User: The target is the regulatory protein RecX from Micrococcales.

Target sequence: MPDIKPQEAQPQETRSQEKLEKRARNVLLFQLSRSMKTKWQLAQILEKREIPPEIAQPLLDRFEEVQLIDDSVFAAAYVRSRVEKGKSSRIISRELQQKGVDRSLVEEAVSGITREDEEKLVLELGRARWDRLASLELDARYRRVSGFLMRRGFSSSMVSSALREIRSND

Starting minibinder: MSDKEDQEFYISILKSRYNKYKDNPKVQKLAKKAEKAEDDGKTSKALKYLIKALQAALDYEDKKKKKKKK

Predicted structure:
């Protein structure tokens, strides 16, 4: 059998790269049609789909250039959503970092949460939980509410101040 | 981020970004379809049209890069 096809390797490789790029674009567009994603999240998805990094990285950069990917907007939306759910800036920052958002963007996104805003939130959450635990002995009640607030990422000083206020008005 | 309010915010952000592509009739046509779907309360359909508009924007940006290389 004659081997007469060495010149077709170049066009075949170009078509294969074009097919891989189109598949990668469709994956990204599908994922973004479901919800906002970080650049890192989309990179992980492409890696799991076995898209070579020499195809994936330029595509992710293109999506970022046209603002289809925007980690700062992602972070802003995430902060708003999680503050409404009663999470501290510390927990929100950790979750954003786990989603691959750069530390400088995380710090910028949480900078709008004032200490006063968090103090009000700690007091509101602490009082609601305190009132629901009225049947507990005082030491157990304090420990339960303190632990609940600490797990939401509020500082120990903020938790102590809030519980001092809650108990003085009890 | 699948919260309904997060989706509405996402849609508003994407809509603001299509302003760059006023000269691209495919992008503007799809953005108009997204606005109609949004007005009808069909958030998922609106997002689908916005993503198709973003695909057209990518094609437009790719054409700009080819022209700059020449």
């Amino acid at each position: 059998m004659p081997d007469i096809k060495p010149q077709e390797a170049q066009p075949q490789e170009t078509r294969s790269q074009e097919k891989l790029e189109k598949r990668a674009r469709n994956v990204l567009l599908f994922q973004l049609s479901r919800s906002m994603k970080t650049k890192w999240q989309l990179a992980q998805i492409l890696e799991k789909r076995e898209i070579p990094p020499e195809i994936a990285q330029p595509l992710l950069d293109r999506f970022e250039e046209v603002q289809l990917i925007d980690d700062s907007v992602f972070a802003a939306a995430y902060v708003r959503s999680r503050v409404e759910k009663g999470k501290s800036s510390r927990i929100i920052s950790r979750e954003l970092q786990q989603k691959g958002v750069d530390r400088s963007l995380v710090e910028e996104a949480v900078s709008g949460i004032t200490r006063e805003d968090e103090e009000k939130l700690v007091l509101e959450l602490g009082r609601a939980r305190w009132d629901r635990l009225a049947s507990l002995e005082l030491d157990a009640r304090y420990r339960r509410v303190s632990g609940f607030l600490m797990r939401r990422g509020f500082s120990s000083s903020m938790v102590s101040s809030a519980l001092r206020e809650i108990r003085s008005n009890d | 981020m699948s919260d309904k309010e997060d989706q509405e915010f996402y849609i508003s952000i994407l809509k603001s970004r299509y302003n760059k592509y006023k000269d691209n009739p495919k992008v503007q046509k799809l953005a108009k379809k997204a606005e109609k779907a949004e007005d009808d309360g069909k958030t998922s359909k609106a997002l689908k049209y916005l993503i198709k508009a973003l695909q057209a924007a990518l094609d437009y940006e790719d054409k700009k890069k080819k022209k700059k290389k020449k």

Reply: All structures and binding outcomes here are computed predictions, and none is an experimental measurement.

User: What does L54M/E61W do to the starting binder?

Reply: It leaves the modelled interface about level, so the starting design remains the incumbent. Both mutations lie in the binder's helix 3. M54 rests against the target's L68, just as leucine does. W61 lies against the target's R62 and V66, where glutamate only grazes R62, but the added contact brings the pair no net benefit.

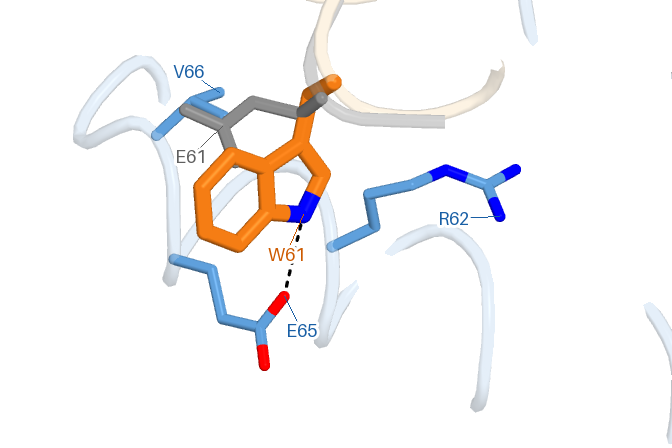
E61W near target residues R62, E65 and V66, with the old side chain gray, the new one orange and the target's residues blue. Dashes in these pictures mark polar contacts in a single prediction; only those that persist from model to model count as bonds in the text.

User: What about M1Q/I51K?

Reply: This variant is predicted to destabilize the complex and is dropped. In the incumbent, M1 sits in the N-terminal loop without a steady partner, while I51 in helix 3 nestles against the target's L29, L32 and S33. The variant cannot be placed reliably, so its contacts are unknown. A charged lysine facing those leucines is the likelier problem, although the two mutations are not separated.

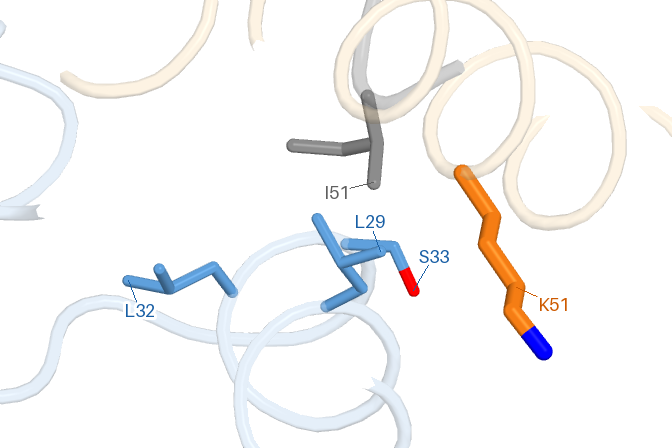
I51K with target residues L29, L32 and S33.

User: And M1F/I51V, at the same positions?

Reply: The modelled interface improves, making this the new incumbent. The binder's F1 settles against the target's M36, F74, A77, Y78 and S81, a largely hydrophobic patch suited to an aromatic ring. The shorter V51 keeps the target's L29 and S33 but gives up L32. Anchoring the loop plausibly explains the gain, though valine may contribute.

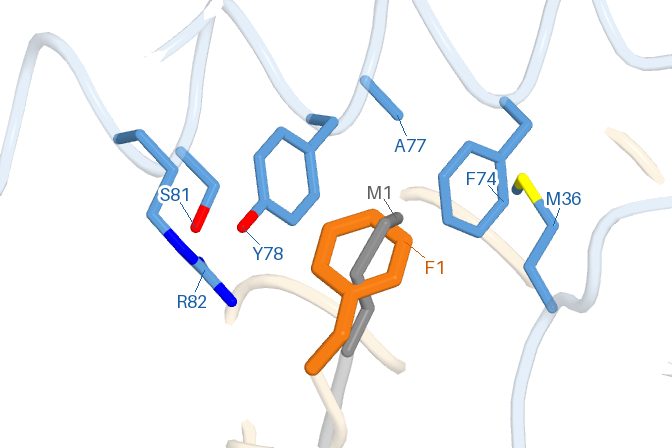
M1F with target residues M36, F74, A77, Y78, S81 and R82.

User: How does L54F/L58M fare on that background?

Reply: It is predicted to stabilize the complex, and both mutations are carried forward. In helix 3, F54 retains the target's L68 and also reaches V66. The binder's M58 stays against the target's F63 and V66, and its backbone hydrogen bonds to R62, which leucine simply leans on. Broader nonpolar coverage and the hydrogen bond could each help.

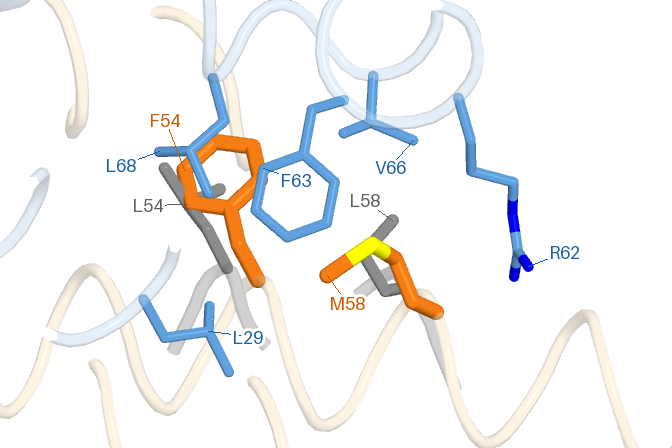
L54F/L58M with target residues L29, R62, F63, V66 and L68.

User: What happens with F9Y/Y10G, in helix 1?

Reply: The modelled interface deteriorates sharply, and the incumbent stays. The binder's Y10 hydrogen bonds to the backbone of the target's L32 and lies against L32, S35 and M36, and glycine keeps none of this. Y9 retains the target's A77 but trades M36 and V73 for R80. The binder's F1, D6 and V51 also lose contacts with the target's M36, S81 and S33, respectively. Removing the ring at position 10 probably matters, and glycine may loosen the helix too.

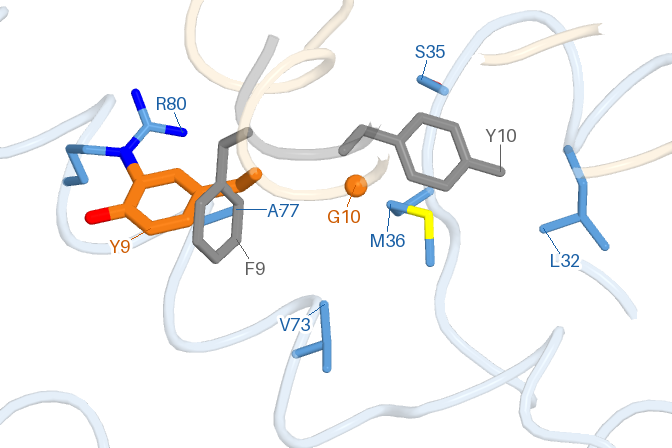
F9Y/Y10G with target residues L32, S35, M36, V73, A77 and R80.

User: What is the prediction for Y10N/L47Y?

Reply: The pair is predicted to destabilize the complex greatly and is not kept. No dependable binding arrangement emerges. Asparagine can form hydrogen bonds, but is probably too short to replace tyrosine against the target's L32, S35 and M36. The binder's L47, in helix 3, only brushes the target's S33 and R34, though a bulky tyrosine there could cause trouble of its own.

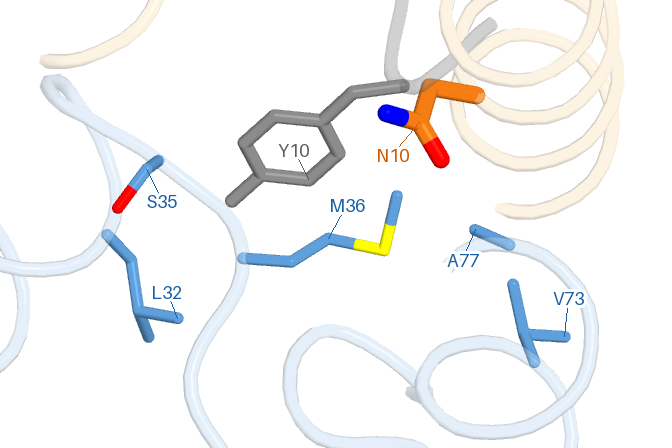
Y10N, with the variant laid onto the incumbent's pose, beside target residues L32, S35, M36, V73 and A77.

User: How about Y10H/F54V?

Reply: There is a large deterioration in the modelled interface, so the incumbent holds. H10 still meets the target's S35 and M36 but loses the hydrogen bond to L32, and V54 reaches the target's L68 without V66. The salt bridge from binder D3 to target K85 disappears, as does the hydrogen bond from binder D6 to target S81. Both smaller side chains seem to fall short of their partners.

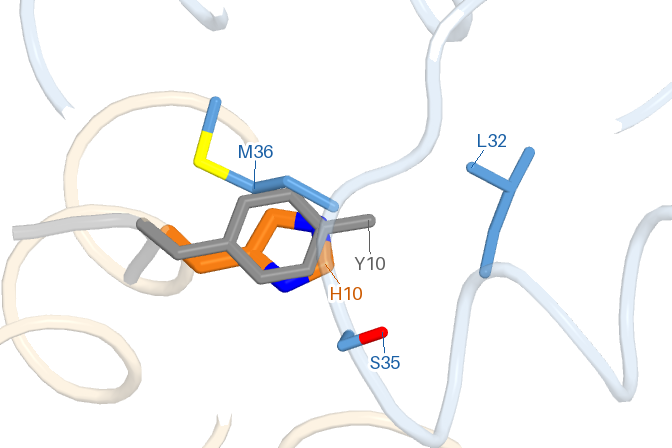
Y10H with target residues L32, S35 and M36.

User: What comes of F1M/F54L?

Reply: Restoring these starting residues is predicted to destabilize the complex, so both phenylalanines stay. M1 touches the target's F74, A77 and Y78 but misses M36 and S81, while L54 keeps the target's L68 and loses V66. The binder's D3, D6 and V51 also let go of the target's K85, S81 and S33, respectively. The rings appear to cover these patches more fully, but their separate contributions are unknown.

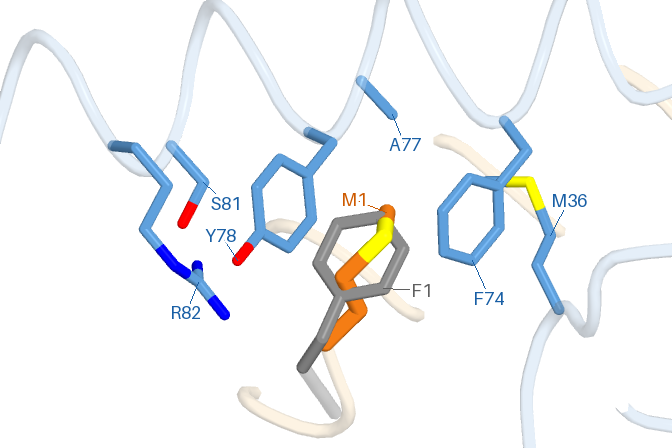
F1M with target residues M36, F74, A77, Y78, S81 and R82.

User: And Y10P/I13S?

Reply: The modelled interface deteriorates severely, and the variant is set aside. The binder adopts a different pose, in which P10 merely skims the target's S35. S13 has no steady partner, whereas isoleucine sits against the target's V73. Proline probably distorts helix 1 as well as removing tyrosine's hydrogen bond, and serine offers little nonpolar surface.

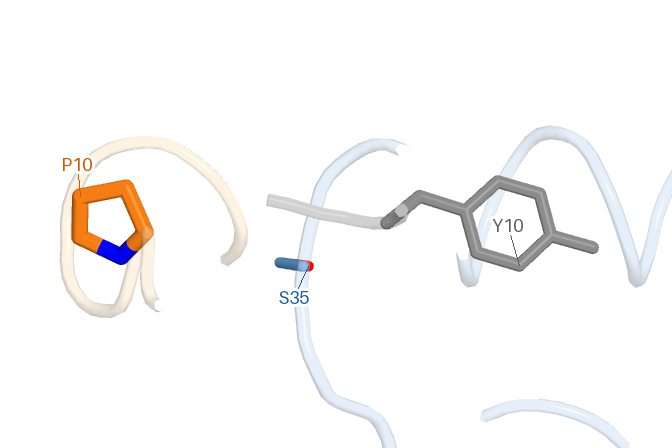
Y10P near the target's S35, with the old binder laid onto the new pose.

User: What does Y10H/L47T give?

Reply: It is predicted to destabilize the complex strongly, leaving the incumbent in place. The variant's position on the target is too uncertain for its contacts to be read. Histidine may again fail to reach the backbone of the target's L32. Threonine, near the target's S33 and R34 in the incumbent's pose, favors helices less than leucine does and may share the blame.

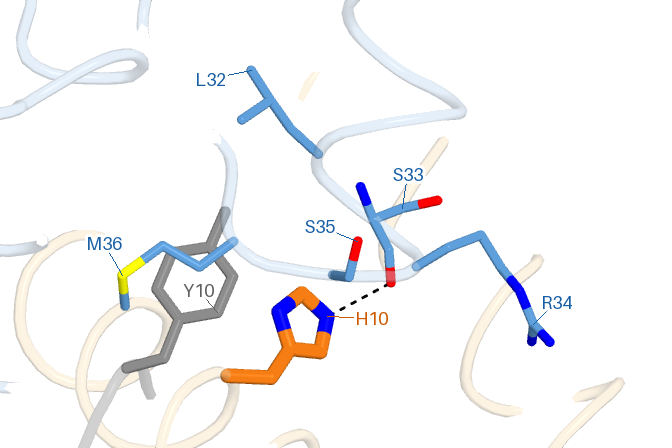
Y10H with target residues L32, S33, R34, S35 and M36.

User: How does F1M/M58L compare with the incumbent?

Reply: The modelled interface deteriorates, and neither mutation is adopted. Here M1 makes no lasting contact with the patch around the target's F74 and Y78, and binder D6 loses its hydrogen bond to target S81. L58 touches the target's R25, R62, F63 and V66 but lacks the backbone hydrogen bond to R62. Since position 58 stays well engaged, the released loop seems the likelier cause.

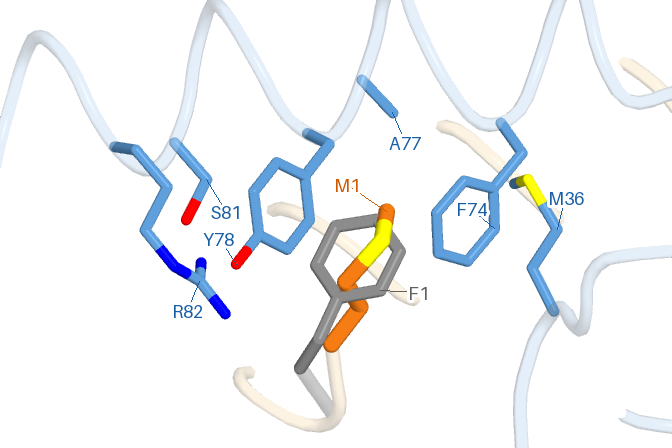
F1M beside target residues M36, F74, A77, Y78, S81 and R82.

User: What about F9L/F54D?

Reply: A large destabilization of the complex is predicted, and the incumbent stands. The variant has no trustworthy docking position. In the incumbent, F9 covers the target's M36, V73 and A77, and F54 covers its V66 and L68. Leucine shrinks the first hydrophobic surface, while aspartate would bring a charge against the second, probably at a high cost in lost hydration.

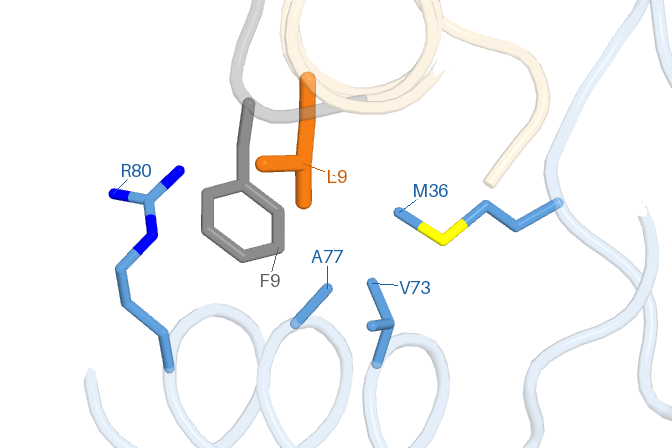
F9L with target residues M36, V73, A77 and R80.

User: What is the effect of K20F/F54Y?

Reply: The modelled interface deteriorates, so the variant is dropped. In helix 1, K20 grazes the target's E65 and Q67, and F20 only grazes its V66. Y54 keeps phenylalanine's partners, the target's V66 and L68, while binder Y10 loses its packing against target L32. The added hydroxyl may suit that nonpolar spot poorly, but the contacts do not clearly explain the result.

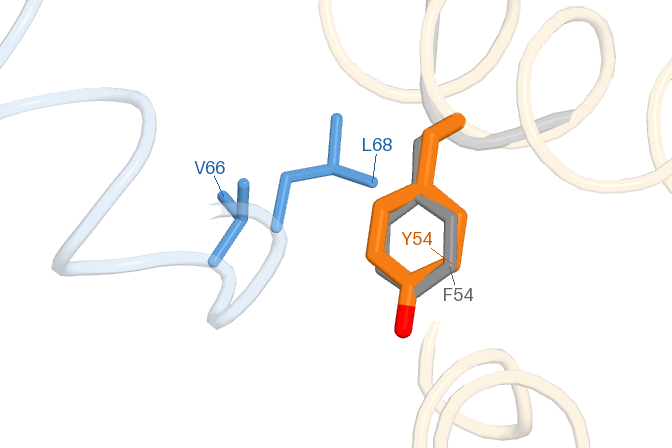
F54Y with target residues V66 and L68.

User: And Q7V/Q55E?

Reply: This pair is predicted to stabilize the complex and joins the incumbent. In helix 3, E55 keeps glutamine's contact with the target's L29 and adds packing and a salt bridge with R25. In helix 1, V7 gives up a hydrogen bond to the backbone of the target's R34 and now hardly reaches it. Binder L47 gains packing against that arginine, while Y10 and V51 lose packing against the target's L32 and S33, respectively. The new charge pair is a plausible source of the gain, though it is not tested alone.

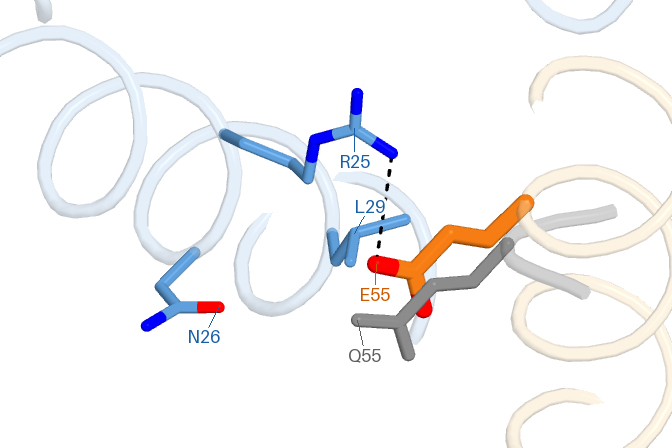
Q55E with target residues R25, N26 and L29.

User: How does Y10W/V51I fare?

Reply: The predicted stability is essentially unchanged, and the incumbent is retained. W10 preserves the hydrogen bond to the target's L32 backbone and the contacts with S35 and M36, and adds L68. I51 keeps the target's L29 and L32, exchanging L68 for S33. Tryptophan apparently can stand in for tyrosine, as another large aromatic residue with a hydrogen bond donor.

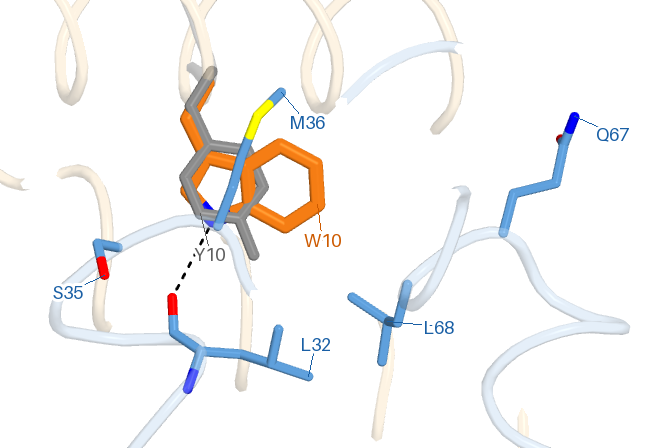
Y10W with target residues L32, S35, M36, Q67 and L68.

User: What happens with R17Q/E55D?

Reply: The modelled interface holds about steady, so the incumbent stays. In helix 1, Q17 still touches the target's Q67 but loses arginine's hydrogen bond to that backbone and its salt bridge with D70. D55 maintains the salt bridge to the target's R25 and the contact with L29, adding a backbone hydrogen bond to R25. Elsewhere, binder K20 hydrogen bonds to target Q67 and binder M58 meets target R25, while binder K65 loses its salt bridge to target E65. These gains and losses may cancel.

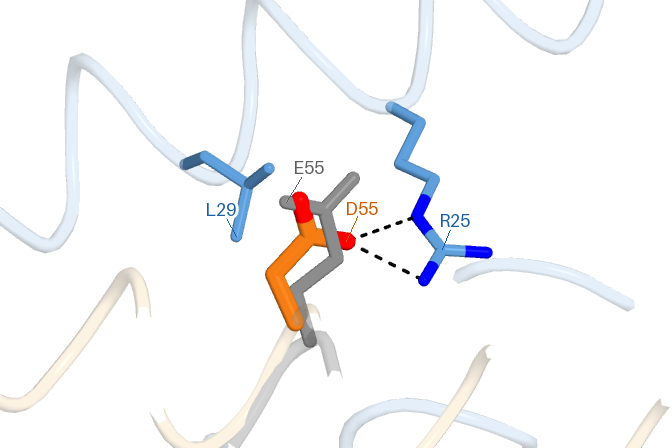
E55D with target residues R25 and L29.

User: Which design is best overall, and what does this target want from a binder?

Reply: The best carries M1F/Q7V/I51V/L54F/Q55E/L58M. Together these are predicted to stabilize the complex greatly relative to the start, and the interface is modelled with confidence.

Final sequence: FSDKEDVEFYISILKSRYNKYKDNPKVQKLAKKAEKAEDDGKTSKALKYLVKAFEAAMDYEDKKKKKKKK

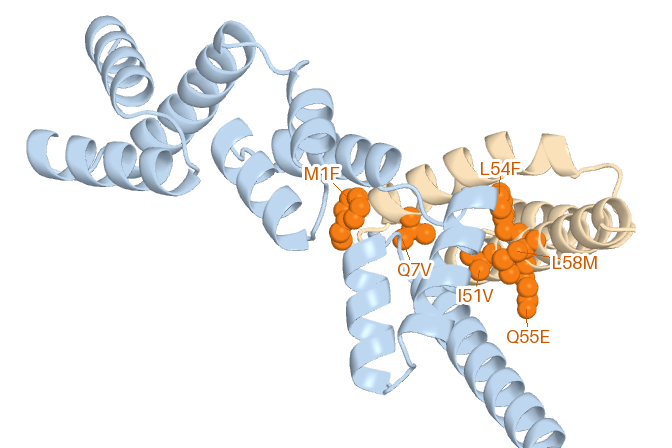
The whole final complex, with the target pale blue, the binder pale orange and side chains that differ from the start as orange spheres.

Because the mutations come in pairs, preferences at single positions are inferences. The predictions most consistently favor a large aromatic hydrogen bond donor at binder position 10, tyrosine or tryptophan, reaching the target's L32 backbone beside S35 and M36. They also favor phenylalanine at binder position 1, against the target's M36, F74, A77 and Y78. The binder's F9 and I13 continue this nonpolar surface over the target's A77 and V73.

Along helix 3, the predictions favor valine or isoleucine at 51 against the target's L29 and L32, phenylalanine at 54 against its V66 and L68, and methionine at 58 against its F63 and V66. An acidic residue at 55, glutamate or aspartate, complements the target's R25. Further salt bridges link the binder's D3, R17, D59, D62 and K65 to the target's K85, D70, R25, R62 and E65, respectively, though those from R17 and K65 appear dispensable.

The predictions disfavor variants that put smaller or helix-breaking residues at binder position 10, place charges at 51 or 54, or give up the phenylalanines at 1 and 54.